Student: The target is the acetolactate synthase small subunit from Alphaproteobacteria.

Target sequence: MPNQKKEKHTISVLVNDEPGALARVIGLFSGRGYNIDSLTVAPVNLSKKYSRIIIVTSGTKMIIEQIIHSLERLIQVKKVIDLTPDNSTNERELALIKIFLRNNNSVLLKKLIKKYKAKLIFNNSRKYAFEITNSPDIINSFISELNKIGTIDVSRTGLIAILKN

Starting minibinder: MSERSRRRIERLLFLIVQSVEQGDFRRARRYIREIARVARRAGLNVFITADERNYHYDFNFVGPDVIYSYNLQRRGRNQ

The predicted pose of the binder on its target:
């Protein structure tokens, strides 16, 4: 095989929340052909104007090192941490999902709610809304199952992560 | 999704963010329409929230075995 093993990595990037900072981070990936499987950006310190970017990317060990090195060179970037290797992080995502059921799928919906331990927010006729907090992979599975039985609308936080220590 | 489609989507994401950071919301909306079109043509279901007033953008592209999630919350600049 010509390729080294590709692995999914979660990278935390702390940036000054200046105009152009997020675009430079995204531009680094798009301009160099690095993959972005998922990207989440949110403010983390409003008084110091910091934001955290959580990026899920796939690559060989060499590619991941190149990504980290390139990110660390950006002027707006304060810190880069590869969260993947050491089980030192708590990772969560929250999603709010509405569904309008197609046909009489209410029995299957109830099974999915129980399987994924989703919290019902409201229901009205064939329209239901759920909250789910879990890993992104489990939330993705829930969305995929729901998409089979109804028309959905999704709002999600994206992956958020904090070090255990 | 194909590598070509992925690269196109990621480039459009860059252009959307660049446009929003420059305050060019007309250009951002144009790129948002285009990223949706590209994702749909790649066989993905598309779920987009674009809240220009609160600088909150969610892009979720859902396929049978893959989901791409881009969730951007910017600090509000109005005080």

Tutor: All structures and outcomes here are computed, not measured, and come from comparing predicted interfaces.

Student: What does S69F do to the binder?

Tutor: It ranks worse than the start. S69, in the binder's third strand, hydrogen-bonds through its backbone to target S38 and L39 and rests against R156. The variant has no reliable pose, leaving the cause unclear.

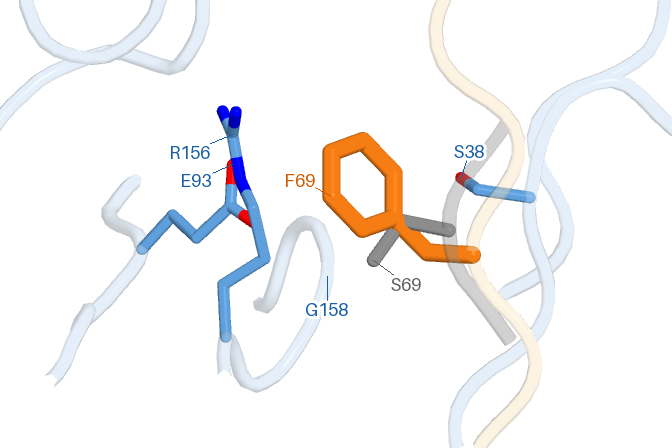
S69F near target S38 and R156, with the old side chain gray, the new one orange and target residues blue. In every panel, a dashed line is a polar contact in that particular model; a bond that most other predictions lack is treated as absent in the text.

Student: What about E21I?

Tutor: It is predicted to bind worse. E21, in the binder's first helix, hydrogen-bonds to the backbone of target G20, L22 and A23. Isoleucine's side chain cannot accept such bonds, a plausible cause, though its placement is uncertain.

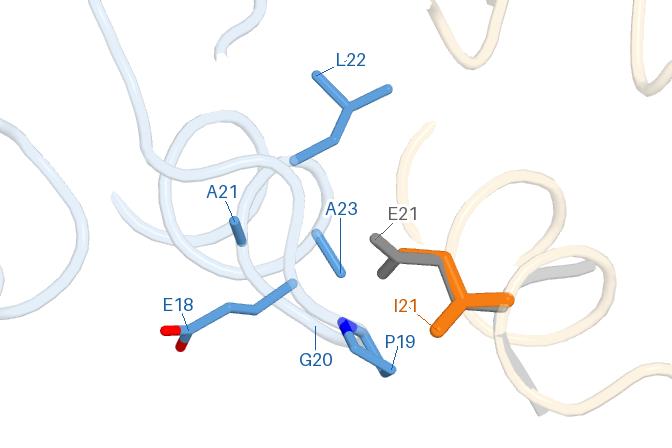
E21I overlaid on the earlier pose, near target G20, L22 and A23.

Student: And S69W?

Tutor: It ranks about the same, so the start stays. Whether serine's backbone bonds survive is uncertain, but tryptophan is larger than phenylalanine, so bulk alone cannot explain S69F.

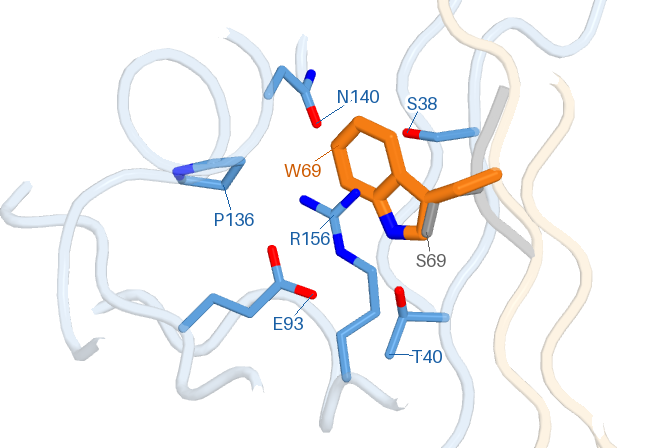
S69W near target S38, T40 and R156.

Student: How do L72K and Q73I fare together?

Tutor: The modelled interaction gets weaker. In the binder's third strand, L72 touches target V41, and Q73 pairs with it backbone to backbone. Lysine may suit that nonpolar contact poorly, but the pose is unreliable and neither mutation is isolated.

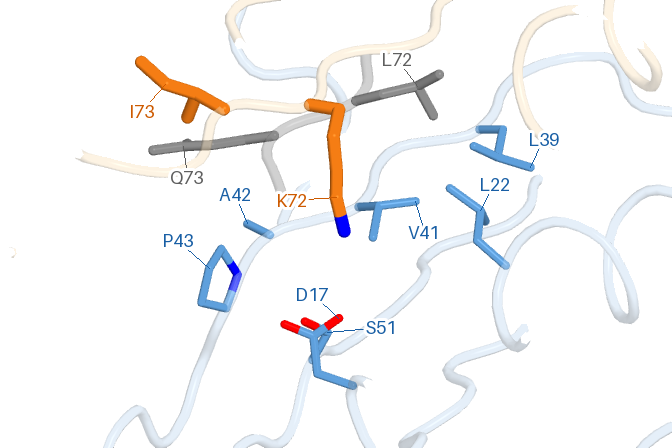
L72K and Q73I overlaid on the earlier pose, near target V41 and P43.

Student: What happens with N71V?

Tutor: It is expected to reduce affinity. Binder N71, on the same strand, pairs with the backbone of target L39 and V41 and touches R156 and G158. Valine cannot be placed with confidence; perhaps a polar side chain fits better here.

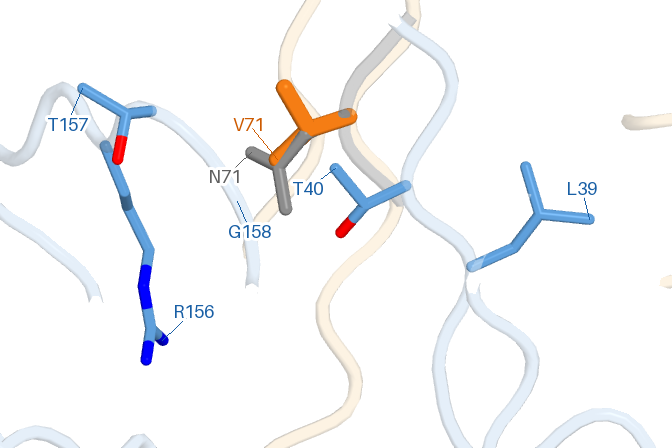
N71V near target L39, R156 and G158.

Student: And F47T?

Tutor: It ranks far better and becomes the best design so far. In the binder's first strand, F47 lies against target I152, whereas threonine meets D153 and V154. Binder N60 gains a hydrogen bond to the backbone of target V154, although binder R6 loses its salt bridge to target D37. The smaller side chain may let the binder's sheet settle closer.

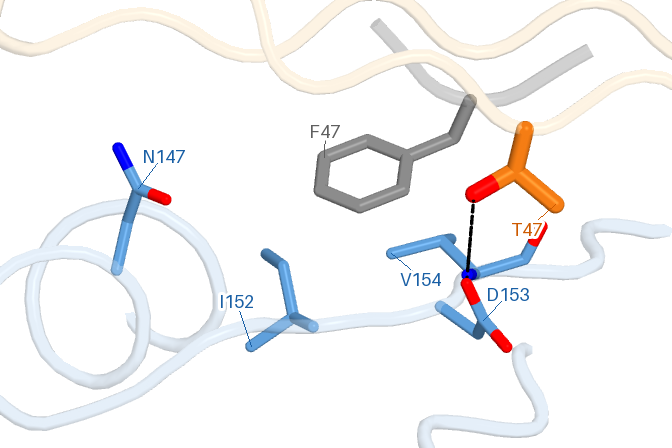
F47T near target I152, D153 and V154.

Student: With T47 carried forward, what do L13E and F14L do?

Tutor: The variant is predicted to bind far worse. On the binder's first helix, L13 grazes target L39, while F14 covers target A23, I26 and G27. No dependable pose emerges. Adding charge and removing a ring could each disturb this nonpolar patch.

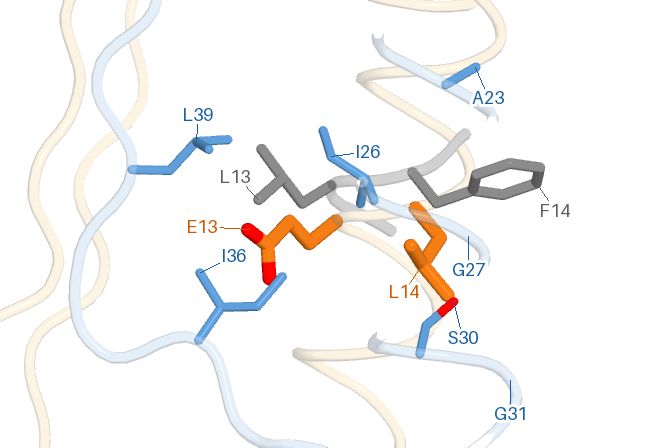
L13E and F14L overlaid on the earlier pose, near target A23, I26 and L39.

Student: What about S69H?

Tutor: The ranking is essentially unchanged, and serine stays. Histidine keeps the backbone bonds to target D37, S38 and L39, which may explain the tolerance, though some contacts elsewhere disappear.

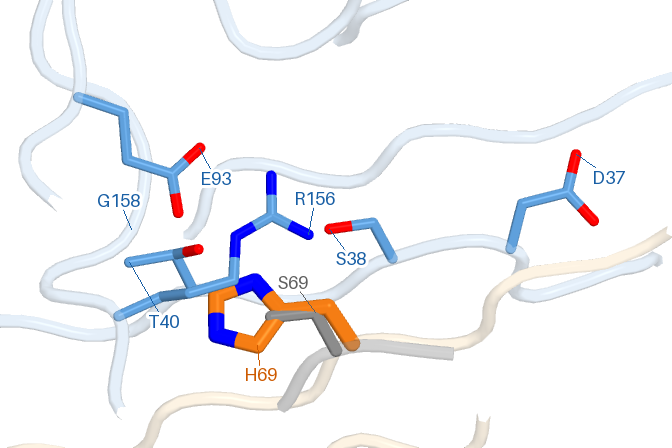
S69H near target D37, S38 and R156.

Student: And E10N with N60D?

Tutor: The modelled interaction gets much weaker. At binder helix position 10, the hydrogen bond shifts from the backbone of target I36 to that of Y34. In the binder's second strand, D60 loses asparagine's bond to target V154. Binder E21 also lets go of target L22 and A23. Either mutation could be responsible.

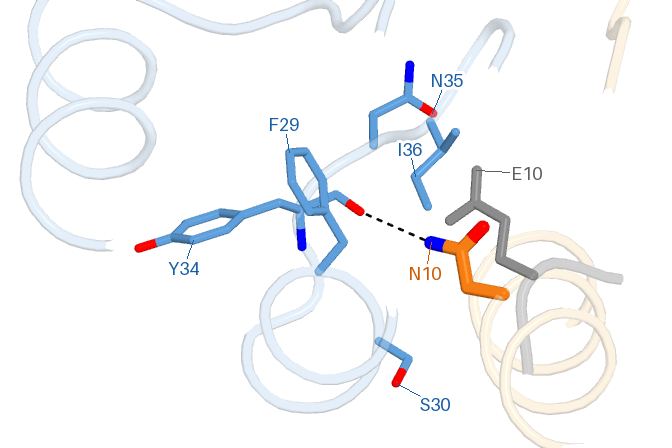
E10N near target S30, Y34 and I36.

Student: What does N60L do alone?

Tutor: It ranks far worse. The pose is uncertain, but leucine, like aspartate, lacks the amide that can donate a hydrogen bond to the backbone of target V154. That suggests the bond matters.

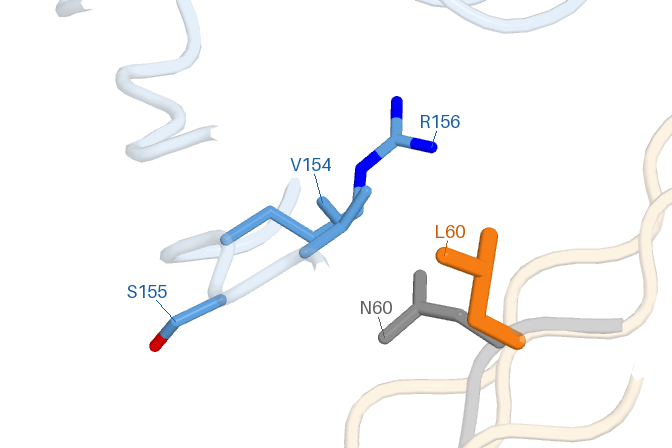
N60L near target V154, S155 and R156.

Student: How about L13M?

Tutor: A large drop in affinity is expected. Binder L13 only brushes target L39, and the variant has no trustworthy pose, so the contacts do not explain this.

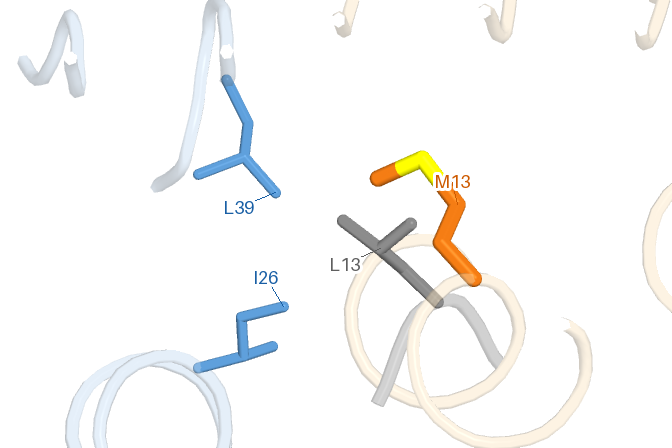
L13M overlaid on the earlier pose, near target I26 and L39.

Student: And Y70G?

Tutor: Predicted binding is far worse. Y70, in the binder's third strand, lies against target I36, S38 and L39 and hydrogen-bonds to the I36 backbone. Glycine removes the side chain and may loosen the strand, though the new arrangement is unresolved.

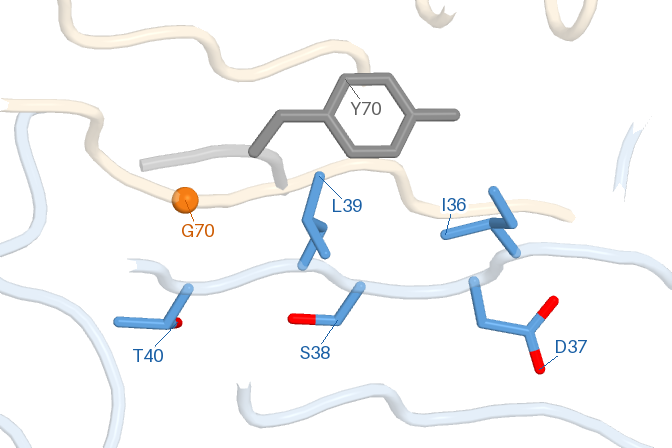
Y70G overlaid on the earlier pose, near target I36, S38 and L39.

Student: What does R77Y do?

Tutor: It ranks better, giving a new best design so far. Neither residue at this binder loop position touches the target consistently, and binder E21 loses contact with target L22, so the contacts leave the gain unexplained.

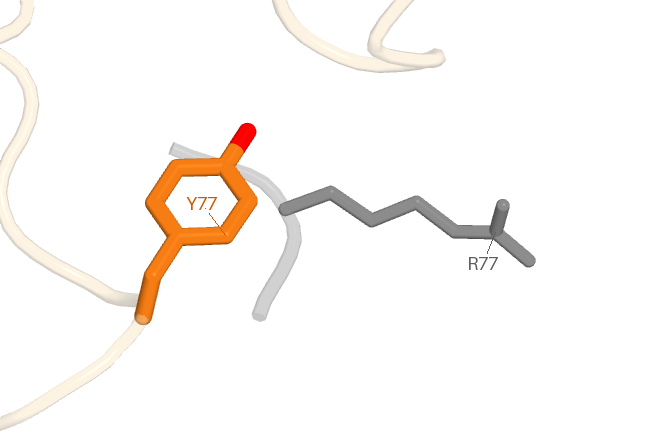
R77Y with the old binder overlaid on the new pose and no target residue close enough to draw.

Student: Keeping Y77, what about E21G?

Tutor: The modelled interaction gets weaker. Binder E21 hydrogen-bonds to the backbone of target G20, while glycine makes no lasting contact. As with E21I, this suggests a carboxylate suits the exposed backbone NH groups where the target helix begins.

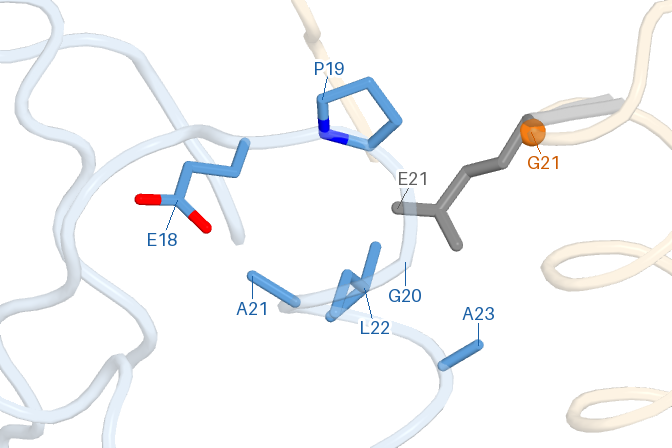
E21G near target G20, A21 and L22.

Student: And Y70R?

Tutor: It ranks far worse. Arginine has no well-defined placement to compare with tyrosine's against target I36, S38 and L39. Since glycine also fares badly, the aromatic ring probably matters.

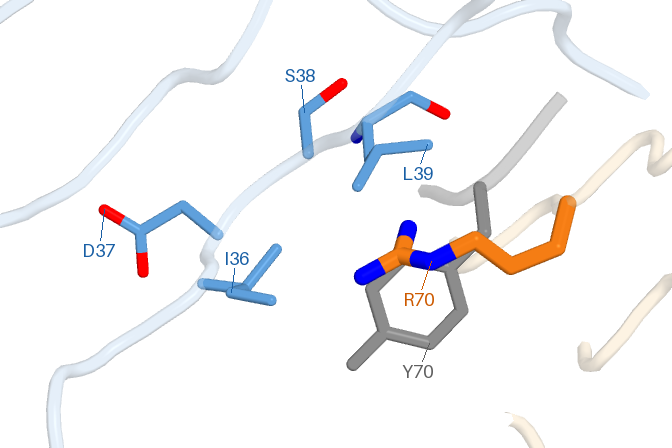
Y70R near target I36, D37 and L39.

Student: How does V62H fare?

Tutor: It is predicted to bind worse. V62, in the binder's second strand, contacts target I143, N147 and I152; histidine trades N147 for V154. Binder T47 gains a hydrogen bond to target D153, but binder D58 loses its bond to target R156. This largely nonpolar patch may prefer valine to a polar ring.

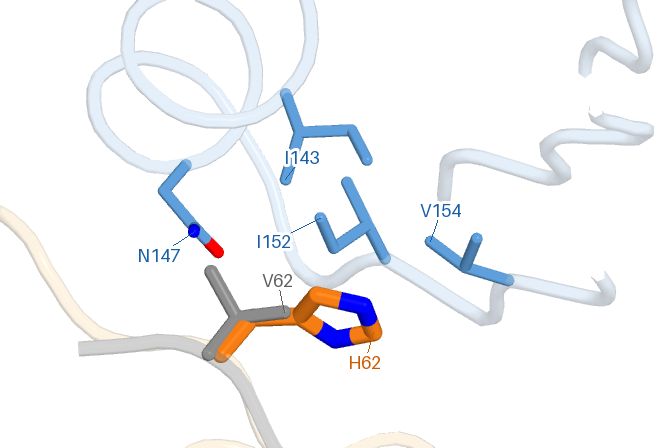
V62H near target I143, N147, I152 and V154.

Student: What about D58E with R74M?

Tutor: Together they are expected to enhance affinity greatly, and both are kept. In the binder's second strand, E58 retains the hydrogen bond to target S155 but not to R156. In the binder's loop, M74 still touches target L22 but gives up arginine's salt bridge to D17. Binder E21 gains bonds to the backbone of target A21 and L22, and binder E10 reaches target S30. The helix may sit better, but neither mutation can take the credit alone.

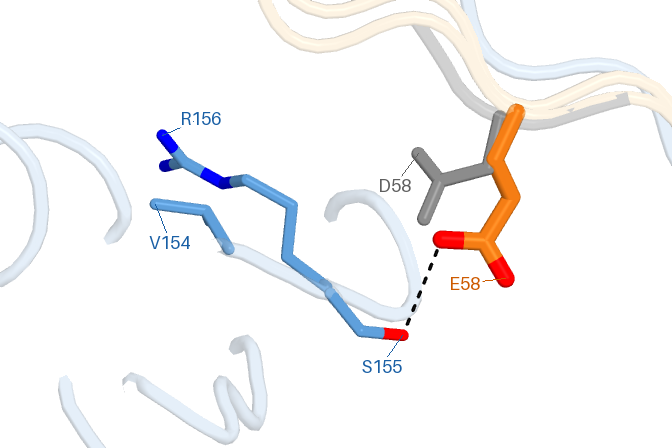
D58E near target V154, S155 and R156.

Student: Which design is best overall?

Tutor: The one carrying F47T, D58E, R74M and R77Y, which ranks far better than the start.

Its sequence: MSERSRRRIERLLFLIVQSVEQGDFRRARRYIREIARVARRAGLNVTITADERNYHYEFNFVGPDVIYSYNLQMRGYNQ

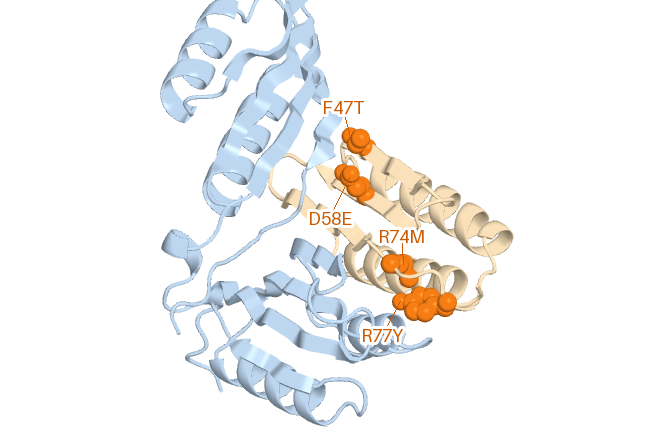
The final complex, with the target pale blue, the binder pale orange and side chains that differ from the start as orange spheres.

Student: What does this target want from a binder?

Tutor: The predictions favor a strand whose positions 69, 71 and 73 pair with the backbone of target D37, L39 and V41, with an aromatic residue at 70 and asparagine at 71. On the binder's helix, they favor nonpolar L13, F14 and V17 around target I26, with glutamates at 10 and 21 bonding to the target backbone.

Along target I152 to R156, they favor a small polar residue at binder 47, an amide at 60 and a compact nonpolar residue at 62. Binder E58 and M74 are favored as a pair, and so is Y77 alone, which reaches target D17, E18 and P19 in the final model.

They disfavor phenylalanine at binder 47 or 69, histidine at 62, valine at 71, and the replacements tried for L13, E21, N60 and Y70, even one as mild as L13M. The evidence against E10N, F14L, L72K and Q73I comes only from paired mutations.